# Side-chain substitutions in a minibinder against a PemK/MazF family toxin

The target was a type II toxin-antitoxin system PemK/MazF family toxin from Chryseobacterium, possibly one domain of the full protein.

Target sequence: MSFKRGQIIYHNFILPDKSESDLHPVIILSNESVTDICEMYVGLMITSSDRYAEDLFTFELEEKMILNNKLNKENRFVRLQLIAYFSCKTAQSDVKGTVKDIYMDLILDTQRERVFNEEI

Starting design, a 72-residue minibinder: MKKEIEDLTPEQEKQEKEIADLLSEVRKKVRKAKSPKYRKERNKILALFVRSDYSEYDKIEKRLKKLLKKLS

The predicted pose of the binder on its target:
């Protein structure tokens, strides 16, 4: 199956300090070619925890940004530094919303500035 | 209640895209200028745009155009 940039899906994520897997929403960053060629996708984890809401590496999603939003409103804190890759074989196919392209560009630009740039 | 305020008109969607395009251009120019002052203003506009609704888009667009003019 193929995933498009901006789609939000749930994926099991095993936390390093805990043995249990947690289901997390993930915003897909990668384009369809990554899915089609490598059977994986690259994404950013979304959390409902507001402990990091004011931190430099958190991007807060607003309802205006998401088309067909089926996410619980509490799941809105994108952790820009928590990049992960996932196998498409274990991905859930139920898309919980799609972030509009203009906001995906904004998220990626913000990530580049806050996480990857050596200068702000 | 929450349902009635969600949809943008085509005109509002067009303005939203124009703001996003302006912001992208501002980000490129601020990076090139390496100016803390302009970086701070860009960040303020970004925060405003993210949290705003359409009623603030005219203000945001005006502010971005003003900053872009200063950067040229």
């Amino acid at each position: 199956m193929s995933f498009k940039r901006g789609q939000i899906i749930y994926h099991n994520f095993i936390l390093p300090d805990k043995s249990e897997s947690d289901l997390h929403p993930v915003i897909i960053l990668s384009n369809e070619s990554v899915t089609d060629i490598c059977e994986m996708y690259v994404g950013l984890m979304i959390t409902s925890s507001d402990r990091y809401a004011e931190d430099l590496f958190t991007f807060e999603l607003e309802e205006k940004m998401i088309l067909n939003n089926k996410l619980n409103k509490e799941n809105r804190f994108v952790r820009l530094q928590l990049i992960a890759y996932f196998s498409c074989k274990t991905a859930q196919s139920d898309v919980k919303g799609t972030v509009k392209d203009i906001y995906m560009d904004l998220i990626l630009d913000t990530q580049r500035e806050r996480v990857f740039n050596e200068e702000i | 209640m929450k349902k009635e305020i969600e949809d943008l008109t085509p005109e509002q969607e067009k303005q939203e895209k124009e703001i996003a395009d302006l912001l992208s251009e501002v980000r490129k120019k601020v990076r090139k200028a390496k100016s803390p002052k302009y970086r701070k203003e860009r960040n303020k506009i970004l925060a405003l745009f993210v949290r705003s609704d359409y009623s603030e888009y005219d203000k945001i667009e005006k502010r971005l155009k003003k900053l872009l003019k200063k950067l040229s």

Nothing here was measured experimentally; all structures and binding effects are computational predictions.

The site on the target combined a stretch from Phe59 to Met65, a helix running from about Ile102 to Arg114, and an acidic tail ending at Ile120. In the starting model, the binder's first helix placed Glu16, Ala20 and Arg27 along the target helix. Its second helix set Leu46 and Phe49 against target Leu106, while Val50 and Arg51 reached the stretch beginning at target Phe59.

Each variant below was made from the best design so far, called the baseline, and compared with it. All substitutions are in the binder.

## 1. Arg31Asn + Arg42Tyr

Arg31Asn + Arg42Tyr was predicted to destabilize the complex. Arg31, in helix 1, had sat near the like charge of target Arg112, while Arg42, in helix 2, had formed a salt bridge with target Glu113. The variant could not be placed reliably on the target. Losing the bridge may have outweighed any relief of repulsion, but the two effects were not separated. The starting design remained the baseline.

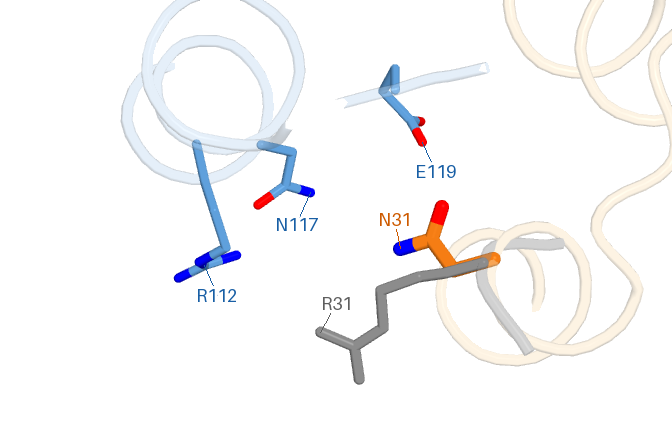
Arg31Asn near target Arg112, Asn117 and Glu119, with the old side chain in gray, the new one in orange and target residues in blue. The close-ups each come from a single predicted structure, whose polar contacts are dashed; a bond that most other predictions lack is treated as absent in the text.

## 2. Ala47Lys + Val50Ile

With Ala47Lys + Val50Ile, predicted binding rose. Both sit in helix 2, where position 47 made no lasting target contact before or after. Ile50 rested against target Phe59 and Met65, as valine had. Its extra carbon may have filled that hydrophobic patch better, although a contribution from Lys47 cannot be excluded. Both substitutions were carried forward.

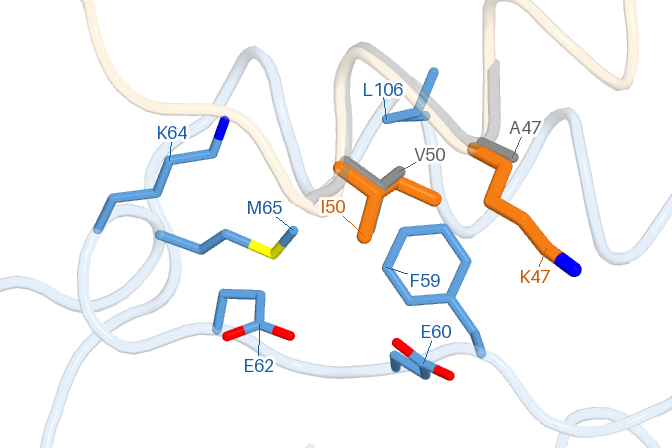
Ala47Lys + Val50Ile, with target residues including Phe59, Met65 and Leu106.

## 3. Leu46Met + Ile50Ala

Leu46Met + Ile50Ala left the design a much weaker predicted binder. Met46 kept leucine's contact with target Leu106, but Ala50 gave up the packing against target Phe59 and Met65 and only grazed the surface. Binder Leu23 and Phe49 also lost contact with target Leu106, and binder Arg27 stopped packing against target Thr110. Shrinking position 50 plausibly loosened the wider interface, though methionine may share the blame.

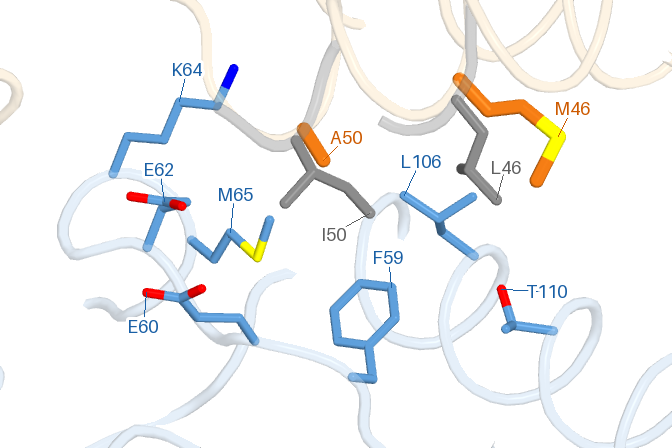
Leu46Met + Ile50Ala, with target residues including Phe59, Met65, Leu106 and Thr110.

## 4. Arg39Lys

Arg39Lys left the computed stability of the complex about unchanged. In the baseline, this helix 2 arginine only brushed target Ile120. Lysine formed a salt bridge with target Glu119, and binder Lys17 gained contact with target Ile102. A charge pair on a terminal loop may be worth little because water competes for both partners. The substitution was not kept.

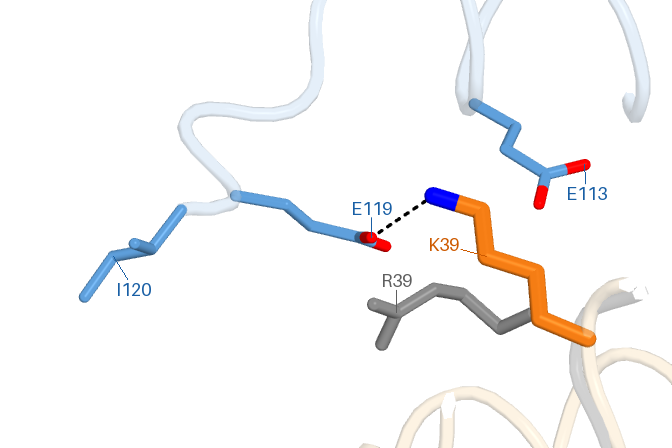
Arg39Lys beside target Glu113, Glu119 and Ile120.

## 5. Glu16Asp

Given Glu16Asp, predicted binding dropped sharply. From helix 1, Glu16 had formed a salt bridge with target Lys100, lain against target Ile102 and Tyr103, and hydrogen-bonded to that tyrosine. No dependable binding arrangement emerged with aspartate. Since it keeps the charge but is one methylene shorter, the likely lesson is that these interactions depended on reach.

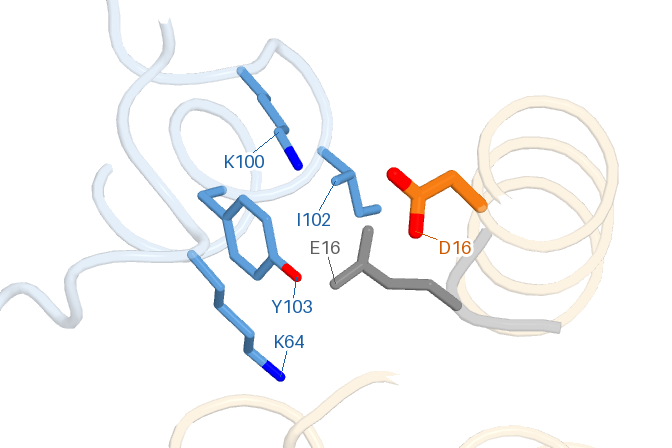
Glu16Asp with target Lys64, Lys100, Ile102 and Tyr103.

## 6. Phe49Leu + Arg51Met

Phe49Leu + Arg51Met made for a far weaker binder in the prediction. The Phe49 ring had lain against target Tyr103 and Leu106, with its backbone hydrogen-bonded to target Lys64, and Arg51 had paired with target Glu60. The variant's position was too uncertain to assign new contacts. Helix 2 lost an aromatic surface and a charge together, and either could have mattered.

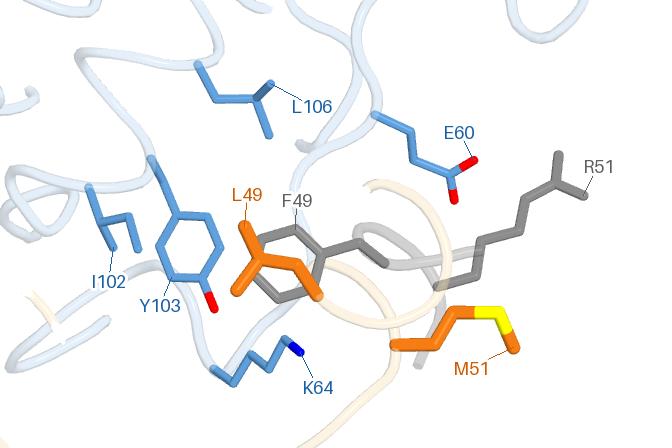
Phe49Leu + Arg51Met with target Glu60, Lys64, Ile102, Tyr103 and Leu106.

## 7. Lys3Glu + Arg51Gln

Lys3Glu + Arg51Gln destabilized the modelled complex. Position 3, in the binder's opening loop, had no persistent target contact with either charge. Neutral Gln51 lost the salt bridge to target Glu60 and only skimmed target Glu62. That loss seems the likelier cause, and a new contact between binder Ile50 and target Leu106 did not rescue the variant.

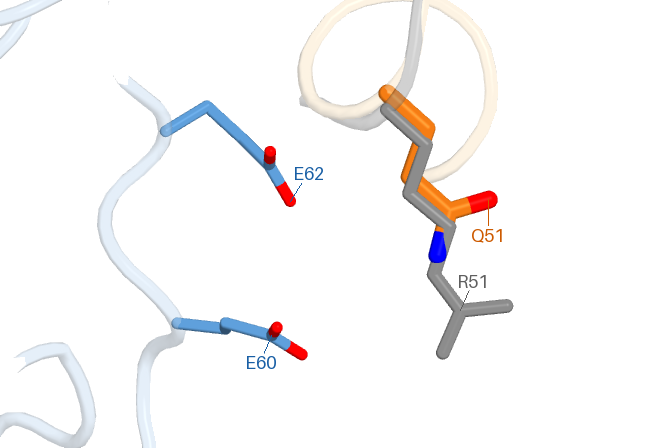
Arg51Gln beside target Glu60 and Glu62.

## 8. Arg31Asp

Predicted binding fell with Arg31Asp. Reversing the charge removed the repulsion from target Arg112 but put aspartate near another like charge, target Glu119. Nearby, binder Arg27 traded its contacts with target Thr110 and Glu113 for a salt bridge to target Asp109, and came close to target Arg112. The generally acidic surroundings probably counted for more than one positive neighbour.

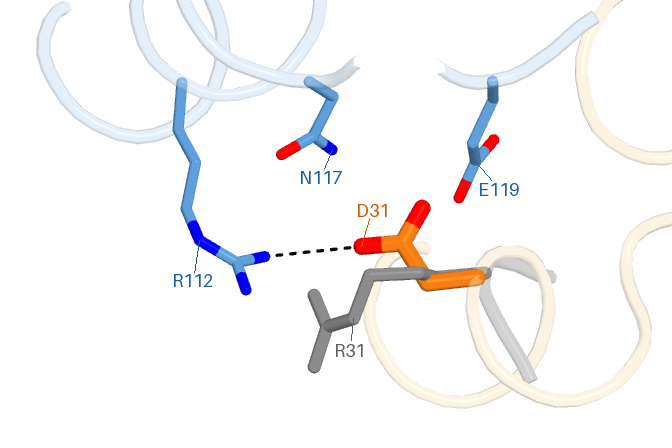
Arg31Asp with target Arg112, Asn117 and Glu119.

## 9. Ile50Leu

Ile50Leu left the design a weaker predicted binder. Leucine still met target Phe59 and Met65 and also reached target Tyr103, so the contacts alone do not explain the result. The two side chains are isomers, and isoleucine's branch nearer the backbone may simply have fitted this patch better.

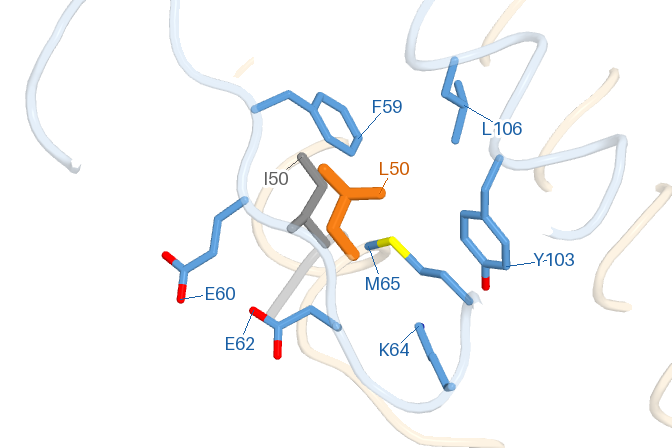
Ile50Leu among target residues including Phe59, Met65 and Tyr103.

## 10. Phe49Ala

Phe49Ala was predicted to destabilize the complex severely. It removed the ring that had covered target Tyr103 and Leu106, and the variant had no trustworthy placement on the target. As a lone substitution, it isolated the importance of this side chain. Alanine can still make backbone hydrogen bonds, so lost hydrophobic packing is the more likely explanation.

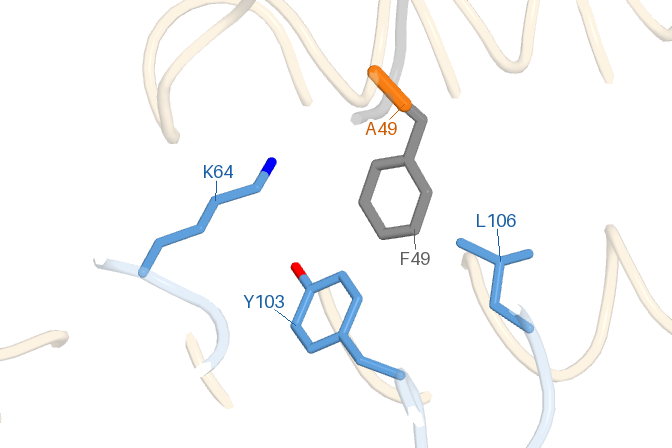
Phe49Ala, laid onto the earlier design's pose, with target Lys64, Tyr103 and Leu106.

## 11. Lys34Pro + Arg51Gln

With Lys34Pro + Arg51Gln, computed binding dropped. Loop position 34 had no stable target contact in either form. Gln51 again exchanged the bridge to target Glu60 for a glancing contact with target Glu62, while binder Ile50 gained target Leu106. The same result with a different companion in variant 7 points toward position 51, though proline could also have altered the loop.

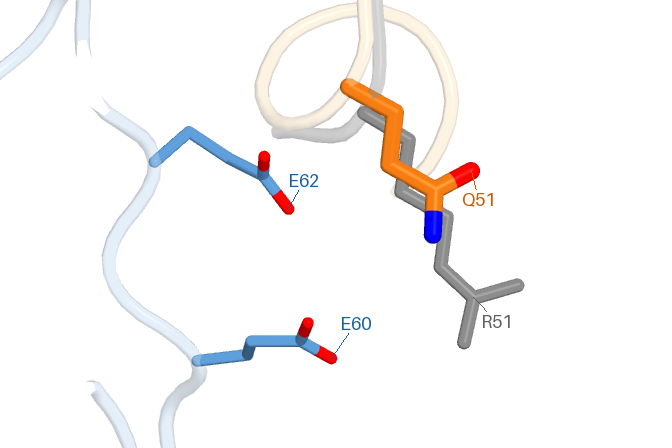
Arg51Gln with target Glu60 and Glu62.

## 12. Arg42Lys + Arg51Val

Arg42Lys + Arg51Val gave a binder expected to be weaker. Lys42 preserved the salt bridge with target Glu113, whereas Val51 lost the one with target Glu60 and scarcely reached target Glu62. Binder Ser52 also lost a hydrogen bond to target Lys64, while binder Ile50 picked up target Leu106. The losses clustered around position 51, making valine the more probable cause.

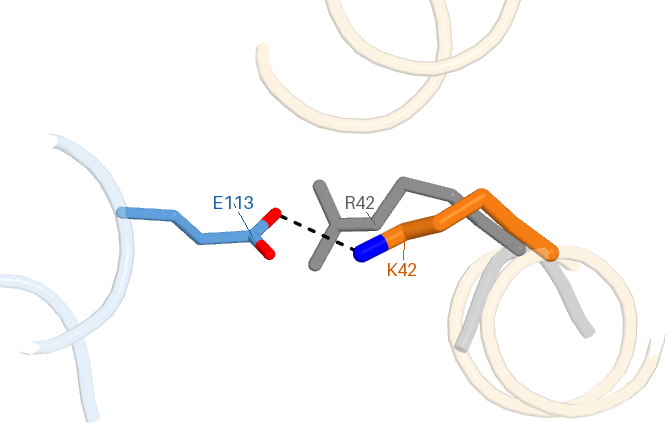
Arg42Lys beside target Glu113.

## 13. Asn43Phe + Arg51His

Asn43Phe + Arg51His lowered the predicted stability of the complex. In helix 2, Phe43 leaned on target Arg114, where asparagine had made no regular contact. His51 touched target Glu60 and hydrogen-bonded to target Glu62, but histidine is mostly neutral and probably stood in poorly for the salt bridge. Binder Arg27 also lost its hold on target Thr110, so the cause may have been shared.

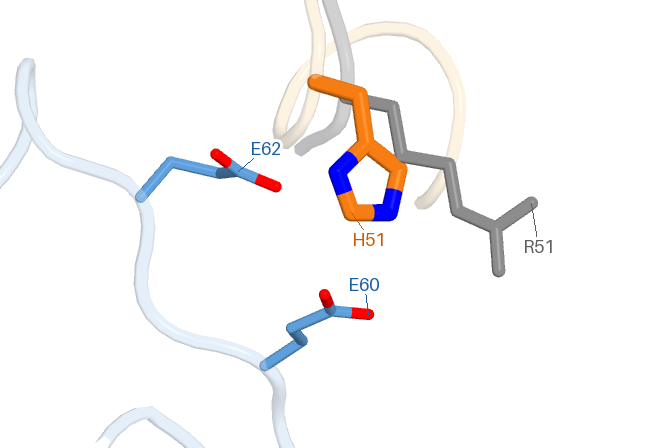
Arg51His with target Glu60 and Glu62.

## 14. Phe49Leu + Arg51Tyr

Given Phe49Leu + Arg51Tyr, predicted binding fell steeply. The variant lacked both the ring that had met target Tyr103 and Leu106 and the charge that had paired with target Glu60, and no credible complex was obtained. Together with variants 6 and 10, this suggests that smaller aliphatic residues replace Phe49 poorly, although leucine was never tested there alone.

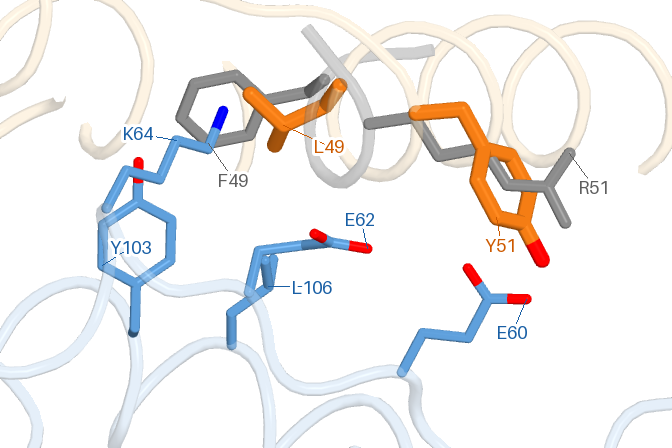
Phe49Leu + Arg51Tyr, laid onto the earlier design's pose, with target Glu60, Glu62, Lys64, Tyr103 and Leu106.

## 15. Ser52Gly + Tyr57His

Ser52Gly + Tyr57His left a much weaker predicted binder. In the loop after helix 2, Gly52 kept the backbone hydrogen bond to target Lys64 but lost serine's side-chain bond. In helix 3, Tyr57 had lightly touched target Lys64 and Tyr103, while His57 made no consistent contact. New contacts from binder Ile50 to target Lys64 and Leu106 did not compensate. The missing hydroxyl groups, or a floppier loop, may have been responsible.

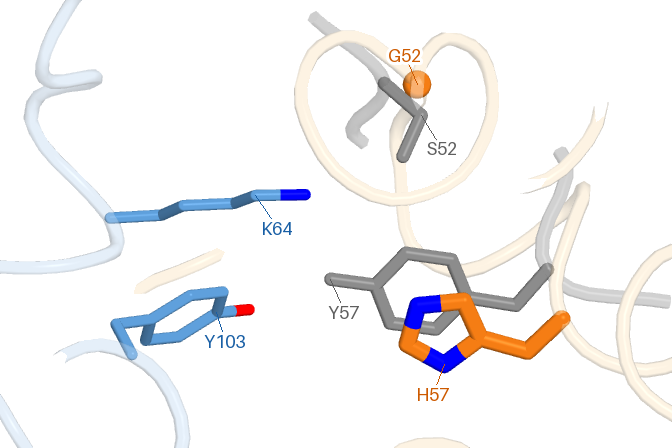
Ser52Gly + Tyr57His with target Lys64 and Tyr103.

## 16. Val30Ala + Asn43Asp

Val30Ala + Asn43Asp stabilized the modelled complex. Position 30, in helix 1, had no sustained target contact either way. Asp43 gained a salt bridge with target Arg114, despite lying near the like charge of target Glu113, and binder Ile50 shifted some packing from target Met65 to Glu62. The bridge is a plausible explanation, but neither substitution was tested alone. Both entered the baseline.

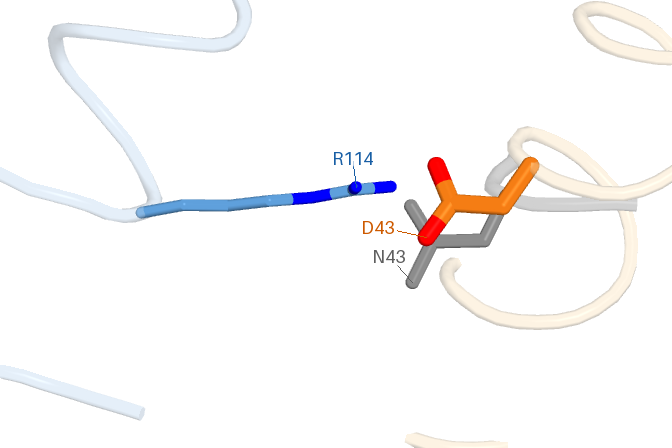
Asn43Asp beside target Arg114.

## 17. Ser24Ile

Predicted binding rose with Ser24Ile. In helix 1, serine had hardly reached target Asp109, whereas isoleucine lay against target Asp105, Leu106 and Asp109. Binder Ala20 also gained target Leu106, and binder Arg27 bridged to target Asp109. Fuller burial of the leucine probably outweighed the losses, which included binder Arg42's bridge to target Glu113. This variant became the baseline.

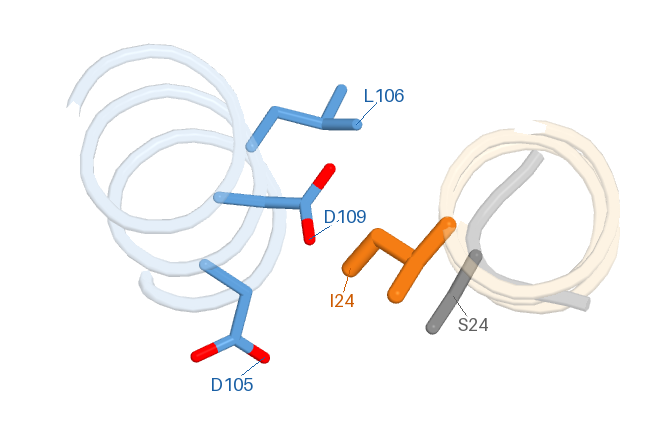
Ser24Ile with target Asp105, Leu106 and Asp109.

## 18. Ile24Met + Arg51Leu

Ile24Met + Arg51Leu produced a far weaker binder in the prediction. Met24 retained target Leu106 and Asp109 but lost target Asp105, and binder Ala20 no longer met target Leu106. Leu51 rested against target Glu62 instead of pairing with target Glu60. Disturbing two separate parts of the interface may account for the size of the drop.

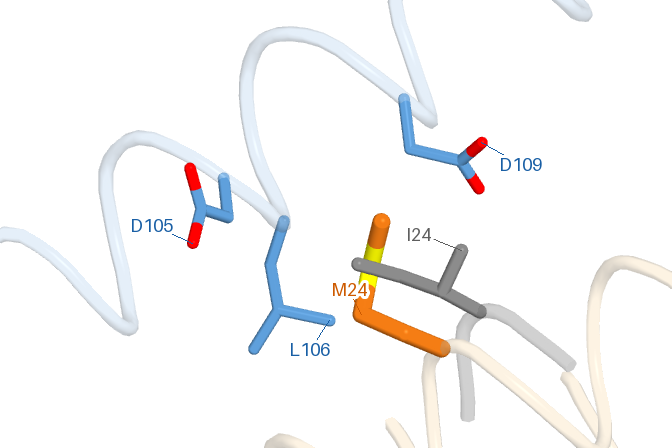
Ile24Met with target Asp105, Leu106 and Asp109.

## 19. Ile24Lys

Ile24Lys was predicted to destabilize the complex. Lysine formed a salt bridge with target Asp105 but gave up packing against target Leu106 and Asp109. Binder Ala20 also lost target Leu106, and binder Arg27 lost its bridge to target Asp109, although binder Arg42 regained target Glu113. Covering nonpolar surface appeared to be worth more here than matching a charge, and the baseline kept Ile24.

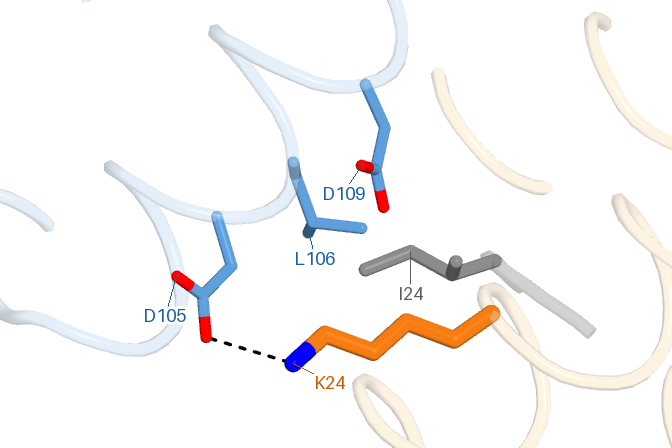
Ile24Lys with target Asp105, Leu106 and Asp109.

## The final design

The best design was variant 17, carrying Ser24Ile + Val30Ala + Asn43Asp + Ala47Lys + Val50Ile. It was predicted to bind far better than the starting design, and its interface was modelled with confidence.

Final sequence: MKKEIEDLTPEQEKQEKEIADLLIEVRKKARKAKSPKYRKERDKILKLFIRSDYSEYDKIEKRLKKLLKKLS

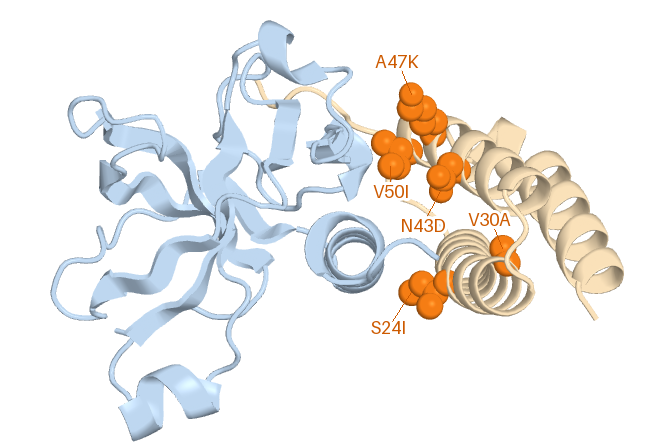
The whole final complex, with the target in pale blue, the binder in pale orange and side chains that differ from the start as orange spheres.

## What this target wants from a binder

The predictions favor a hydrophobic centre around target Leu106, covered by binder Ala20, Leu23, Ile24, Leu46 and Phe49. Single substitutions support a large aromatic side chain at binder position 49 and isoleucine at both 24 and 50, the latter facing target Phe59.

Around that centre, they favor polar side chains with the charge and length to reach specific partners. Binder Glu16 serves target Lys100 and Tyr103. Binder Arg51 pairs with target Glu60, and every variant replacing it fared worse, though always alongside a second substitution. Paired substitutions also support binder Ser52 and Tyr57 near target Lys64, and binder Asp43 opposite target Arg114. In the final model, binder Arg27, Arg31, Arg39 and Arg42 supplied positive charge to the acidic surface formed by target Asp109, Glu113 and Glu119.

On the binder, the predictions argue against shortening Glu16, shrinking Phe49 or Ile50, neutralizing Arg51, or placing aspartate at 31, lysine at 24 or leucine at 50. They favor a new salt bridge only where it leaves the hydrophobic centre well covered.